Biochemist: The target is a hemerythrin-like domain-containing protein from Streptosporangiales: MTDGQRLVAWGDELVKLHDGFRRDLAALRESRLEAADLRTHCLAFCDALHLHHEGEDGALFPHLGTEHPELAAALARLRAEHQVVARLMNEIRTCLAAGDGVRAELDRLATELEAHLDYEEEQLVPILNRMRTLPEGV

The starting nanobody, numbered sequentially rather than by an antibody scheme, is: QVQLVESGGALVQPGGSLRLSCAASGFKVRYANLRWYRQAPGKEREWVAGMNASFGRTSYEDSVKGRFTISRDDARNTVYLQMNSLKPEDTAVYYCNVRLGSDYWGQGTQVTVSS

This is the structural model for those sequences.
Amino acid sequence: MTDGQRLVAWGDELVKLHDGFRRDLAALRESRLEAADLRTHCLAFCDALHLHHEGEDGALFPHLGTEHPELAAALARLRAEHQVVARLMNEIRTCLAAGDGVRAELDRLATELEAHLDYEEEQLVPILNRMRTLPEGV
Amino acid sequence: QVQLVESGGALVQPGGSLRLSCAASGFKVRYANLRWYRQAPGKEREWVAGMNASFGRTSYEDSVKGRFTISRDDARNTVYLQMNSLKPEDTAVYYCNVRLGSDYWGQGTQVTVSS
């Protein structure tokens, strides 16, 4: 018998978090909210996504790169995609600060984010589901 | 507007238990790094427990490990601190804290552990 601790499928947990982002971004794009509420929710979404990528770049990806050198190219691409997403989120923040609409910016973010999340899940979920623990900082 | 409202602080006897709640609005607790701090009279505010956003990894200050448990309820958008085996040195005002772009704090809830 193993030590009695149930393994957590960490890749499946990542997909659940990502599905939350997918749903929330779709809701922002379909928004019937008042302008002030839309601004609040857009800024909160951008902050949430930034925090998620910060944890990945600062803790998860370094750990994976050390333990799984075969992921080096995938992790480099994922880090580069985080920079593209960060630039799109900054465009959204700028538009909101100016009182401008953000429909086009949200659409561009959705296209890039969907592709990014799909690629990340394809590359990382099988490995994450085999890990017993995650590194500190995630 | 981000808001955090703590509740659940009370007077309890040593060895007792309490559950603190932190109701959040303006963001989803699922996406945030969640933390509890406390401040005893005459002392600096100190970190007690945390839960990271992405995978919910928890961490605890040494003196509370095994006695305190941080958790969250995504449907109620609420953060909890379950405190068991309370000691007089746990007496403090407890604060919920969230880092999401900026740091946000609640007003605090008083916990007093006394005979």

Where do they meet?

Structural biologist: On a mostly helical surface. The binder's CDR1 lies against target L17, F21 and D24, CDR2 reaches W10, L14, H52 and the C-terminal loop from L134 to V138, and CDR3 sits by D47 and A48. Every structure and binding outcome here is computed, not measured.

Biochemist: Binder N52 rests against target V138, and binder G101 grazes target D47. Do N52G and G101S compromise recognition?

Structural biologist: Yes, predicted recognition suffers, so the starting design stays. S101 hydrogen-bonds to D47, but G52 only brushes the target's terminal loop, and binder R57 rearranges its contacts. Losing the side chain at 52 may outweigh the new bond.

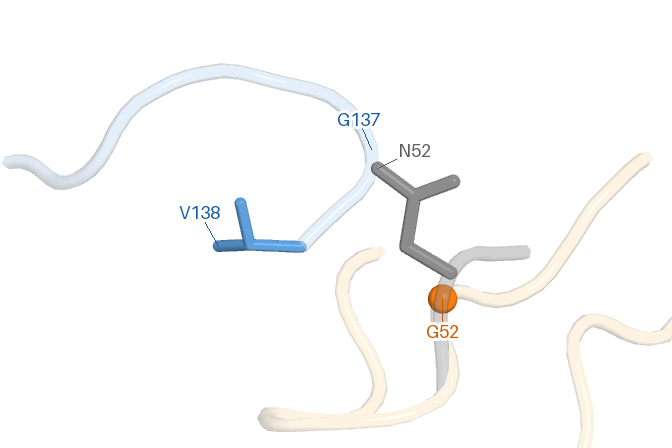
N52G beside target G137 and V138, with the old side chain gray, the new one orange and target residues blue. Dashes in these pictures mark polar contacts in a single prediction; some don't hold up in repeat predictions, and the text doesn't count them.

Biochemist: Binder S54 hydrogen-bonds to target H52, and binder S102 has no steady contact. Is the N52S, S54L, G101S, S102R variant a stronger binder?

Structural biologist: Yes, it is predicted to be stronger and becomes the best design so far. S52 hydrogen-bonds to the backbone of target V138, L54 packs against target E56, L60 and V138, and S101 against D47. R102 makes no steady contact. A loop anchor and more nonpolar contact plausibly help, though no single change can be credited.

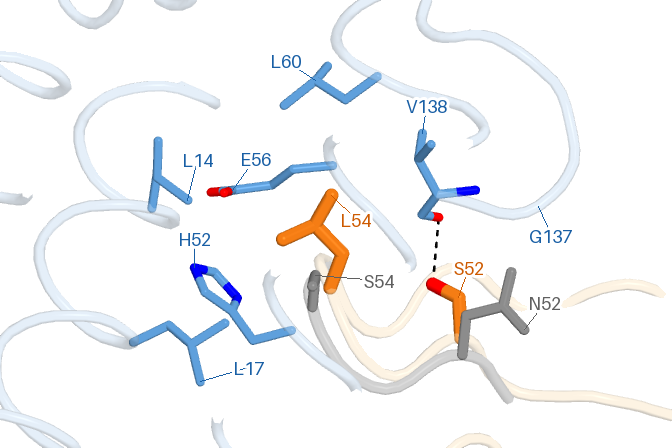
S54L and N52S near target H52, E56, L60 and V138.

Biochemist: Binder R57 now lies against target W10 and V138, and binder L100 against target D47. Would R57S with L100N be preferred?

Structural biologist: No, the best design so far is predicted to bind better. S57 hydrogen-bonds to V138's backbone but leaves W10, and N100 only skims target L51. Both probably give up useful packing.

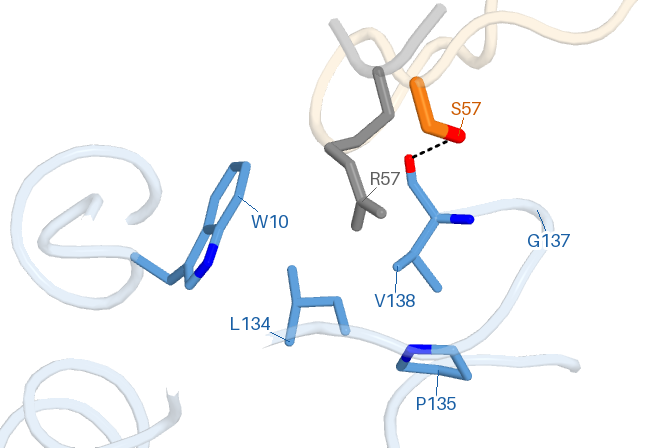
R57S near target W10, L134, P135 and V138.

Biochemist: Binder K28 forms a salt bridge with target D24. Binder R30 touches target L17, close to the like-charged R23. How would you classify the effect of K28H with R30T?

Structural biologist: Predicted binding is greatly decreased, with no reliable placement of the binder. Histidine is shorter than lysine and mostly neutral, so losing the salt bridge is one possible cause.

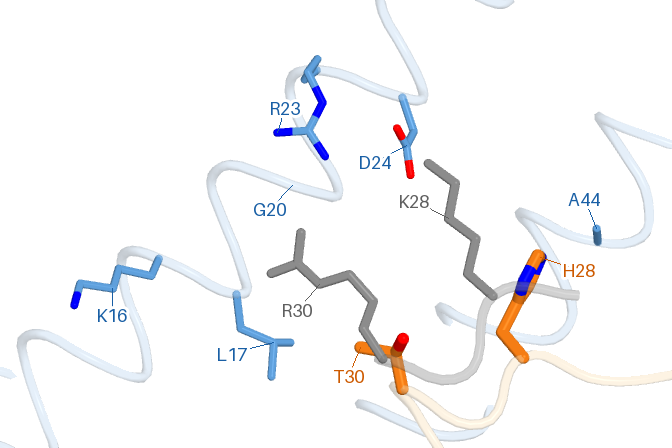
R30T and K28H near target L17, R23 and D24.

Biochemist: Binder Y31 contacts target L17, F21, D24 and A48, hydrogen-bonding to D24 and the G20 backbone. Does Y31R, with R57L at the W10 contact, reduce affinity?

Structural biologist: Yes, predicted affinity falls sharply, and the pose is uncertain. Arginine could in principle pair with D24, but probably fits the nonpolar surroundings less well than a ring.

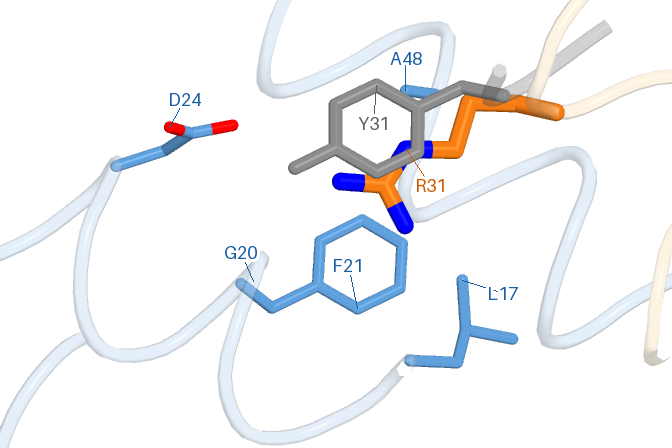
Y31R among target L17, G20, F21, D24 and A48.

Biochemist: Binder N33 just reaches target L51. Does N33Y, together with Y31S at that same tyrosine, compromise recognition?

Structural biologist: Yes, severely in the prediction, which settles on no dependable pose. Serine presumably leaves the tyrosine's space empty, and a ring two positions along apparently cannot compensate.

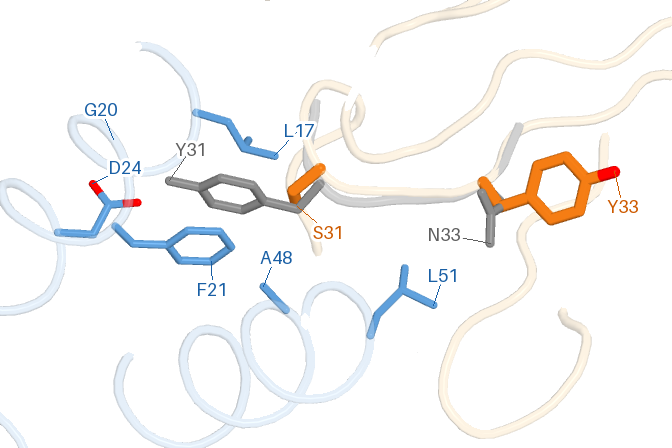
Y31S and N33Y, overlaid on the earlier design's pose, near target L17, F21, D24 and L51.

Biochemist: Binder S52 bonds to target V138, and binder L54 touches target E56, L60 and V138. Is S52G with L54T stronger?

Structural biologist: No, it is predicted to be much weaker. G52 loses the hydrogen bond, and T54 trades those contacts for target L17. CDR2's hold on the terminal loop probably loosens.

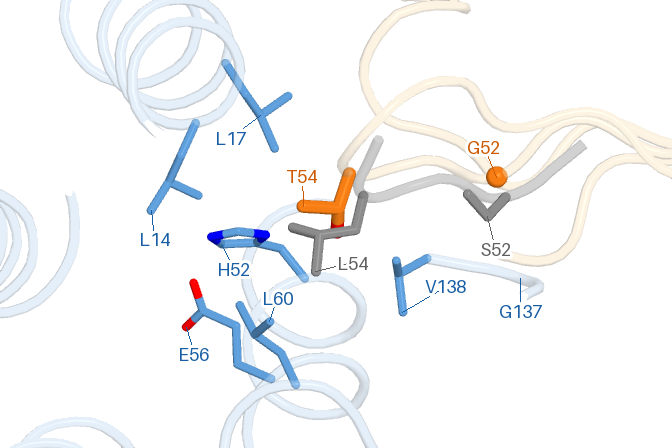
L54T and S52G near target L17, E56, L60 and V138.

Biochemist: Would N33S with R57K be preferred, given their old contacts with target L51 and with W10 and V138?

Structural biologist: No, the prediction favors the best design so far. S33 still grazes L51, while K57 loses W10 and only brushes the loop. Positive charge alone seems insufficient; arginine's flat guanidinium group may suit the tryptophan better.

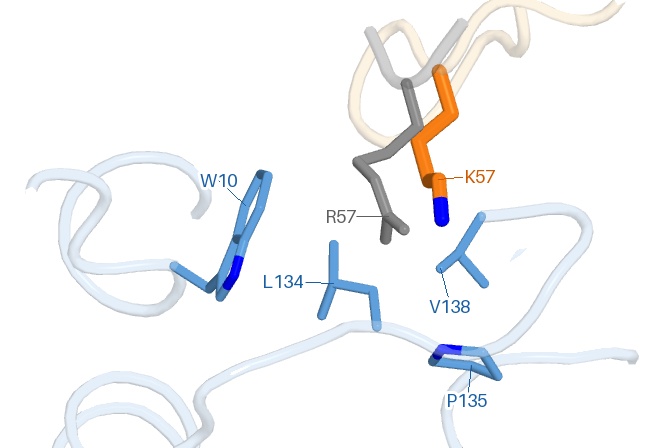
R57K near target W10, L134, P135 and V138.

Biochemist: Binder S101 sits against target D47. How would you classify S101T combined with R57G at the W10 contact?

Structural biologist: Modelled binding is greatly decreased. T101 keeps its contact. G57 makes a backbone hydrogen bond with target V138 but has nothing to offer W10, and binder S52 loses its bond to V138. That points toward the glycine, without isolating it.

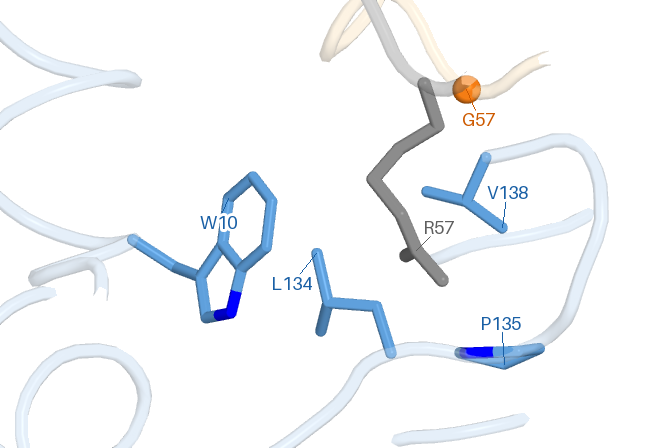
R57G near target W10, L134, P135 and V138.

Biochemist: Binder R30 lies on target L17 near R23, and binder R99 grazes target L51. Do R30Q and R99K reduce affinity?

Structural biologist: Yes, predicted affinity decreases. K99 still only grazes L51, and Q30 largely loses L17. That packing may matter more than relieving repulsion from R23.

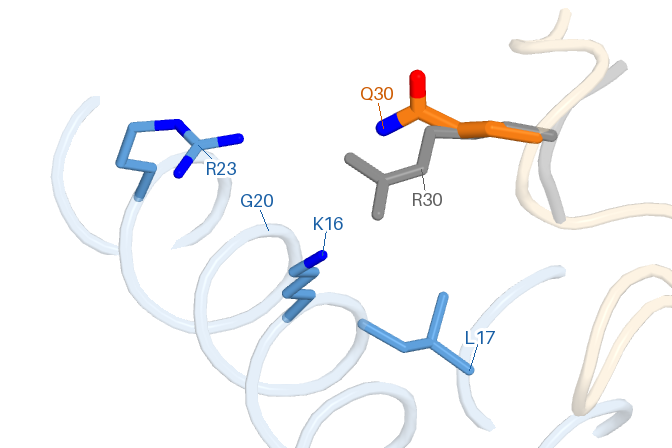
R30Q near target K16, L17, G20 and R23.

Biochemist: Binder F55 nestles among target W10, E13, L14, L60, L134 and V138. Does F55W, with S101R beside target D47, compromise recognition?

Structural biologist: Yes, predicted recognition is much poorer. R101 gains a salt bridge to D47, and binder R30 one to D24, but the pose shifts. W55 touches L17 instead of L60, and binder Y31 and S52 lose their hydrogen bonds to the target's backbone. The added bulk may displace the binder.

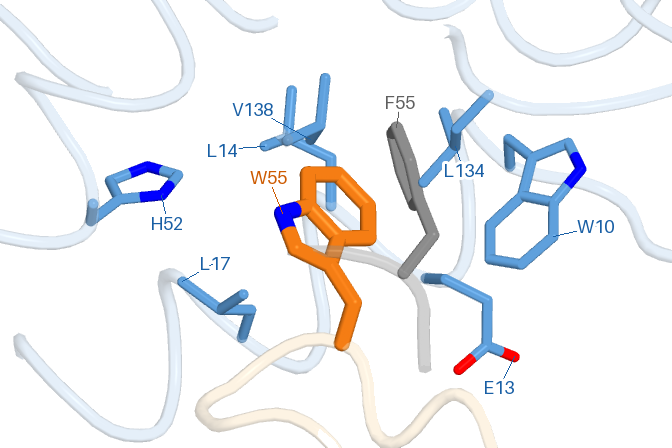
F55W among target W10, E13, L14, L17, L134 and V138.

Biochemist: Binder A53 lightly touches target L17 and L51. Is the variant with A53L, Y31D, N33G and R57E stronger, considering Y31's bond to D24 and R57's contact with W10?

Structural biologist: No, it is predicted to be far weaker, with no trustworthy pose. Aspartate at 31 could repel target D24, but four simultaneous changes obscure the cause.

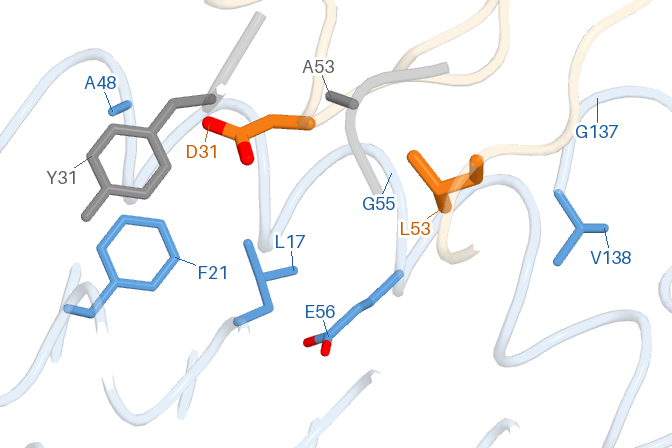
Y31D and A53L near target L17, F21, A48 and V138.

Biochemist: Binder V29 has no steady target contact, and R99 only grazes target L51. Would V29L with R99Y be preferred?

Structural biologist: Yes, it is predicted to bind better and becomes the best design so far. Y99 packs against L51, which plausibly suits a ring better than the charged arginine or lysine. L29 still makes no steady contact, so any contribution is probably indirect.

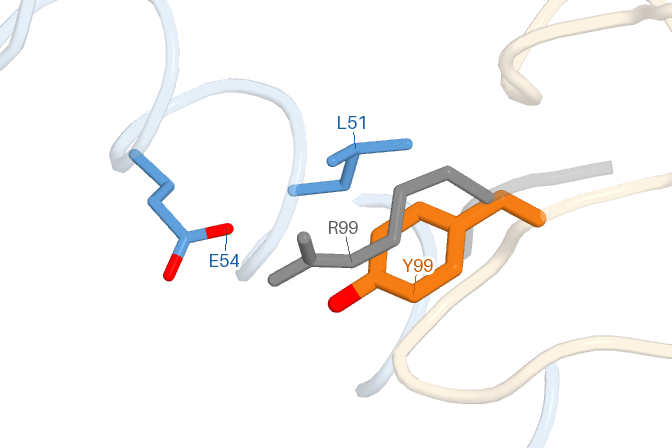
R99Y near target L51 and E54.

Biochemist: Binder L100 now touches target D47, A48 and L51, and F55 occupies the patch around target W10 and L14. How would you classify F55V with L100Y?

Structural biologist: Predicted binding is greatly decreased, and the binder's position is unresolved. Valine may underfill the patch, tyrosine may crowd the helix, or both.

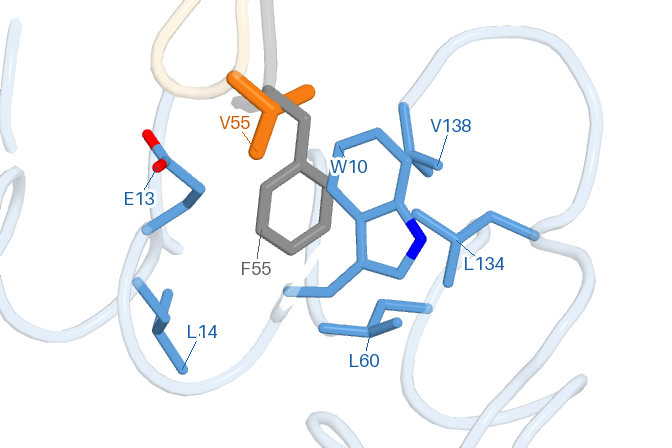
F55V, overlaid on the earlier design's pose, among target W10, L14, L60, L134 and V138.

Biochemist: Binder G26 skims target T40 and A44, and binder L54 touches target L60 and V138. Do G26S and L54M reduce affinity?

Structural biologist: No, predicted affinity increases, making this the best design so far. S26 remains peripheral, while M54 contacts target H52, G55, E56 and V138. Binder R57 gains a bond to P135's backbone, though binder A53 and F55 lose their packing on L51 and L60, respectively. Flexible methionine may follow this surface better than branched leucine.

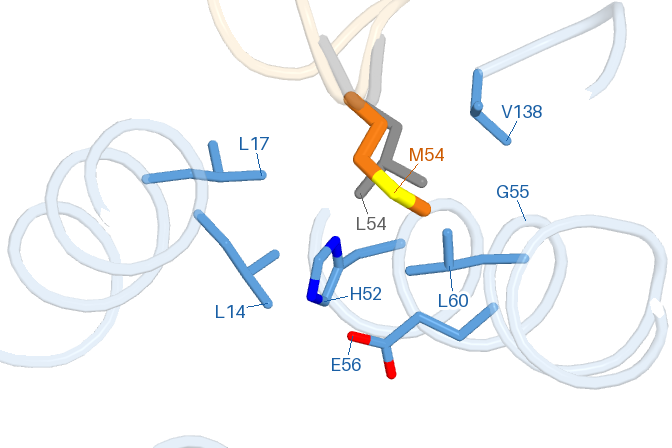
L54M near target H52, G55, E56, L60 and V138.

Biochemist: Y31 still bonds to target D24 and the neighboring backbone, and L100 covers target D47, A48 and L51. Do Y31H and L100H compromise recognition?

Structural biologist: Yes, heavily in the prediction. H31 keeps F21 and A48 but loses L17 and the hydrogen bonds, and H100 loses L51. A smaller ring without tyrosine's hydroxyl probably cannot do both jobs at 31.

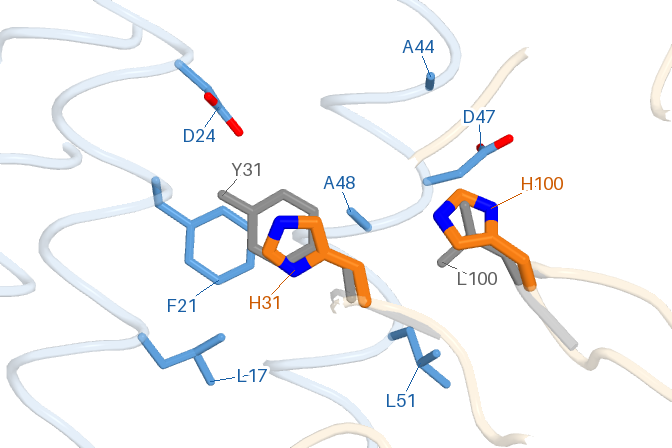
Y31H and L100H near target L17, F21, D24, D47, A48 and L51.

Biochemist: Which design is best overall?

Structural biologist: The one carrying G26S, V29L, N52S, S54M, R99Y, G101S and S102R. It is predicted to bind far better than the start, with a confidently modelled interface: QVQLVESGGALVQPGGSLRLSCAASSFKLRYANLRWYRQAPGKEREWVAGMSAMFGRTSYEDSVKGRFTISRDDARNTVYLQMNSLKPEDTAVYYCNVYLSRDYWGQGTQVTVSS

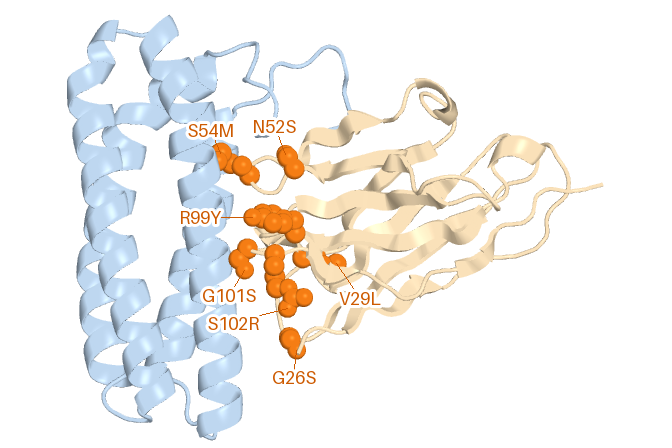
The final complex, with the target pale blue, the binder pale orange and side chains that differ from the start as orange spheres.

Biochemist: What does this target want from a binder?

Structural biologist: In CDR1, the predictions favor tyrosine at 31, packing on target L17 and F21 while hydrogen-bonding to D24, supported by K28's salt bridge and R30's contact with L17. In CDR2, they favor serine at 52 for the backbone of target V138, flexible methionine at 54, phenylalanine at 55 for the nonpolar patch, and arginine at 57 against target W10. In CDR3, they favor tyrosine at 99 and leucine at 100 over target L51, with a small serine at 101 beside D47.

They disfavor replacing Y31 or R57, resizing F55, putting glycine at 52, and gaining salt bridges at the expense of fit. Because the changes always come in groups, these preferences for individual positions remain inferences.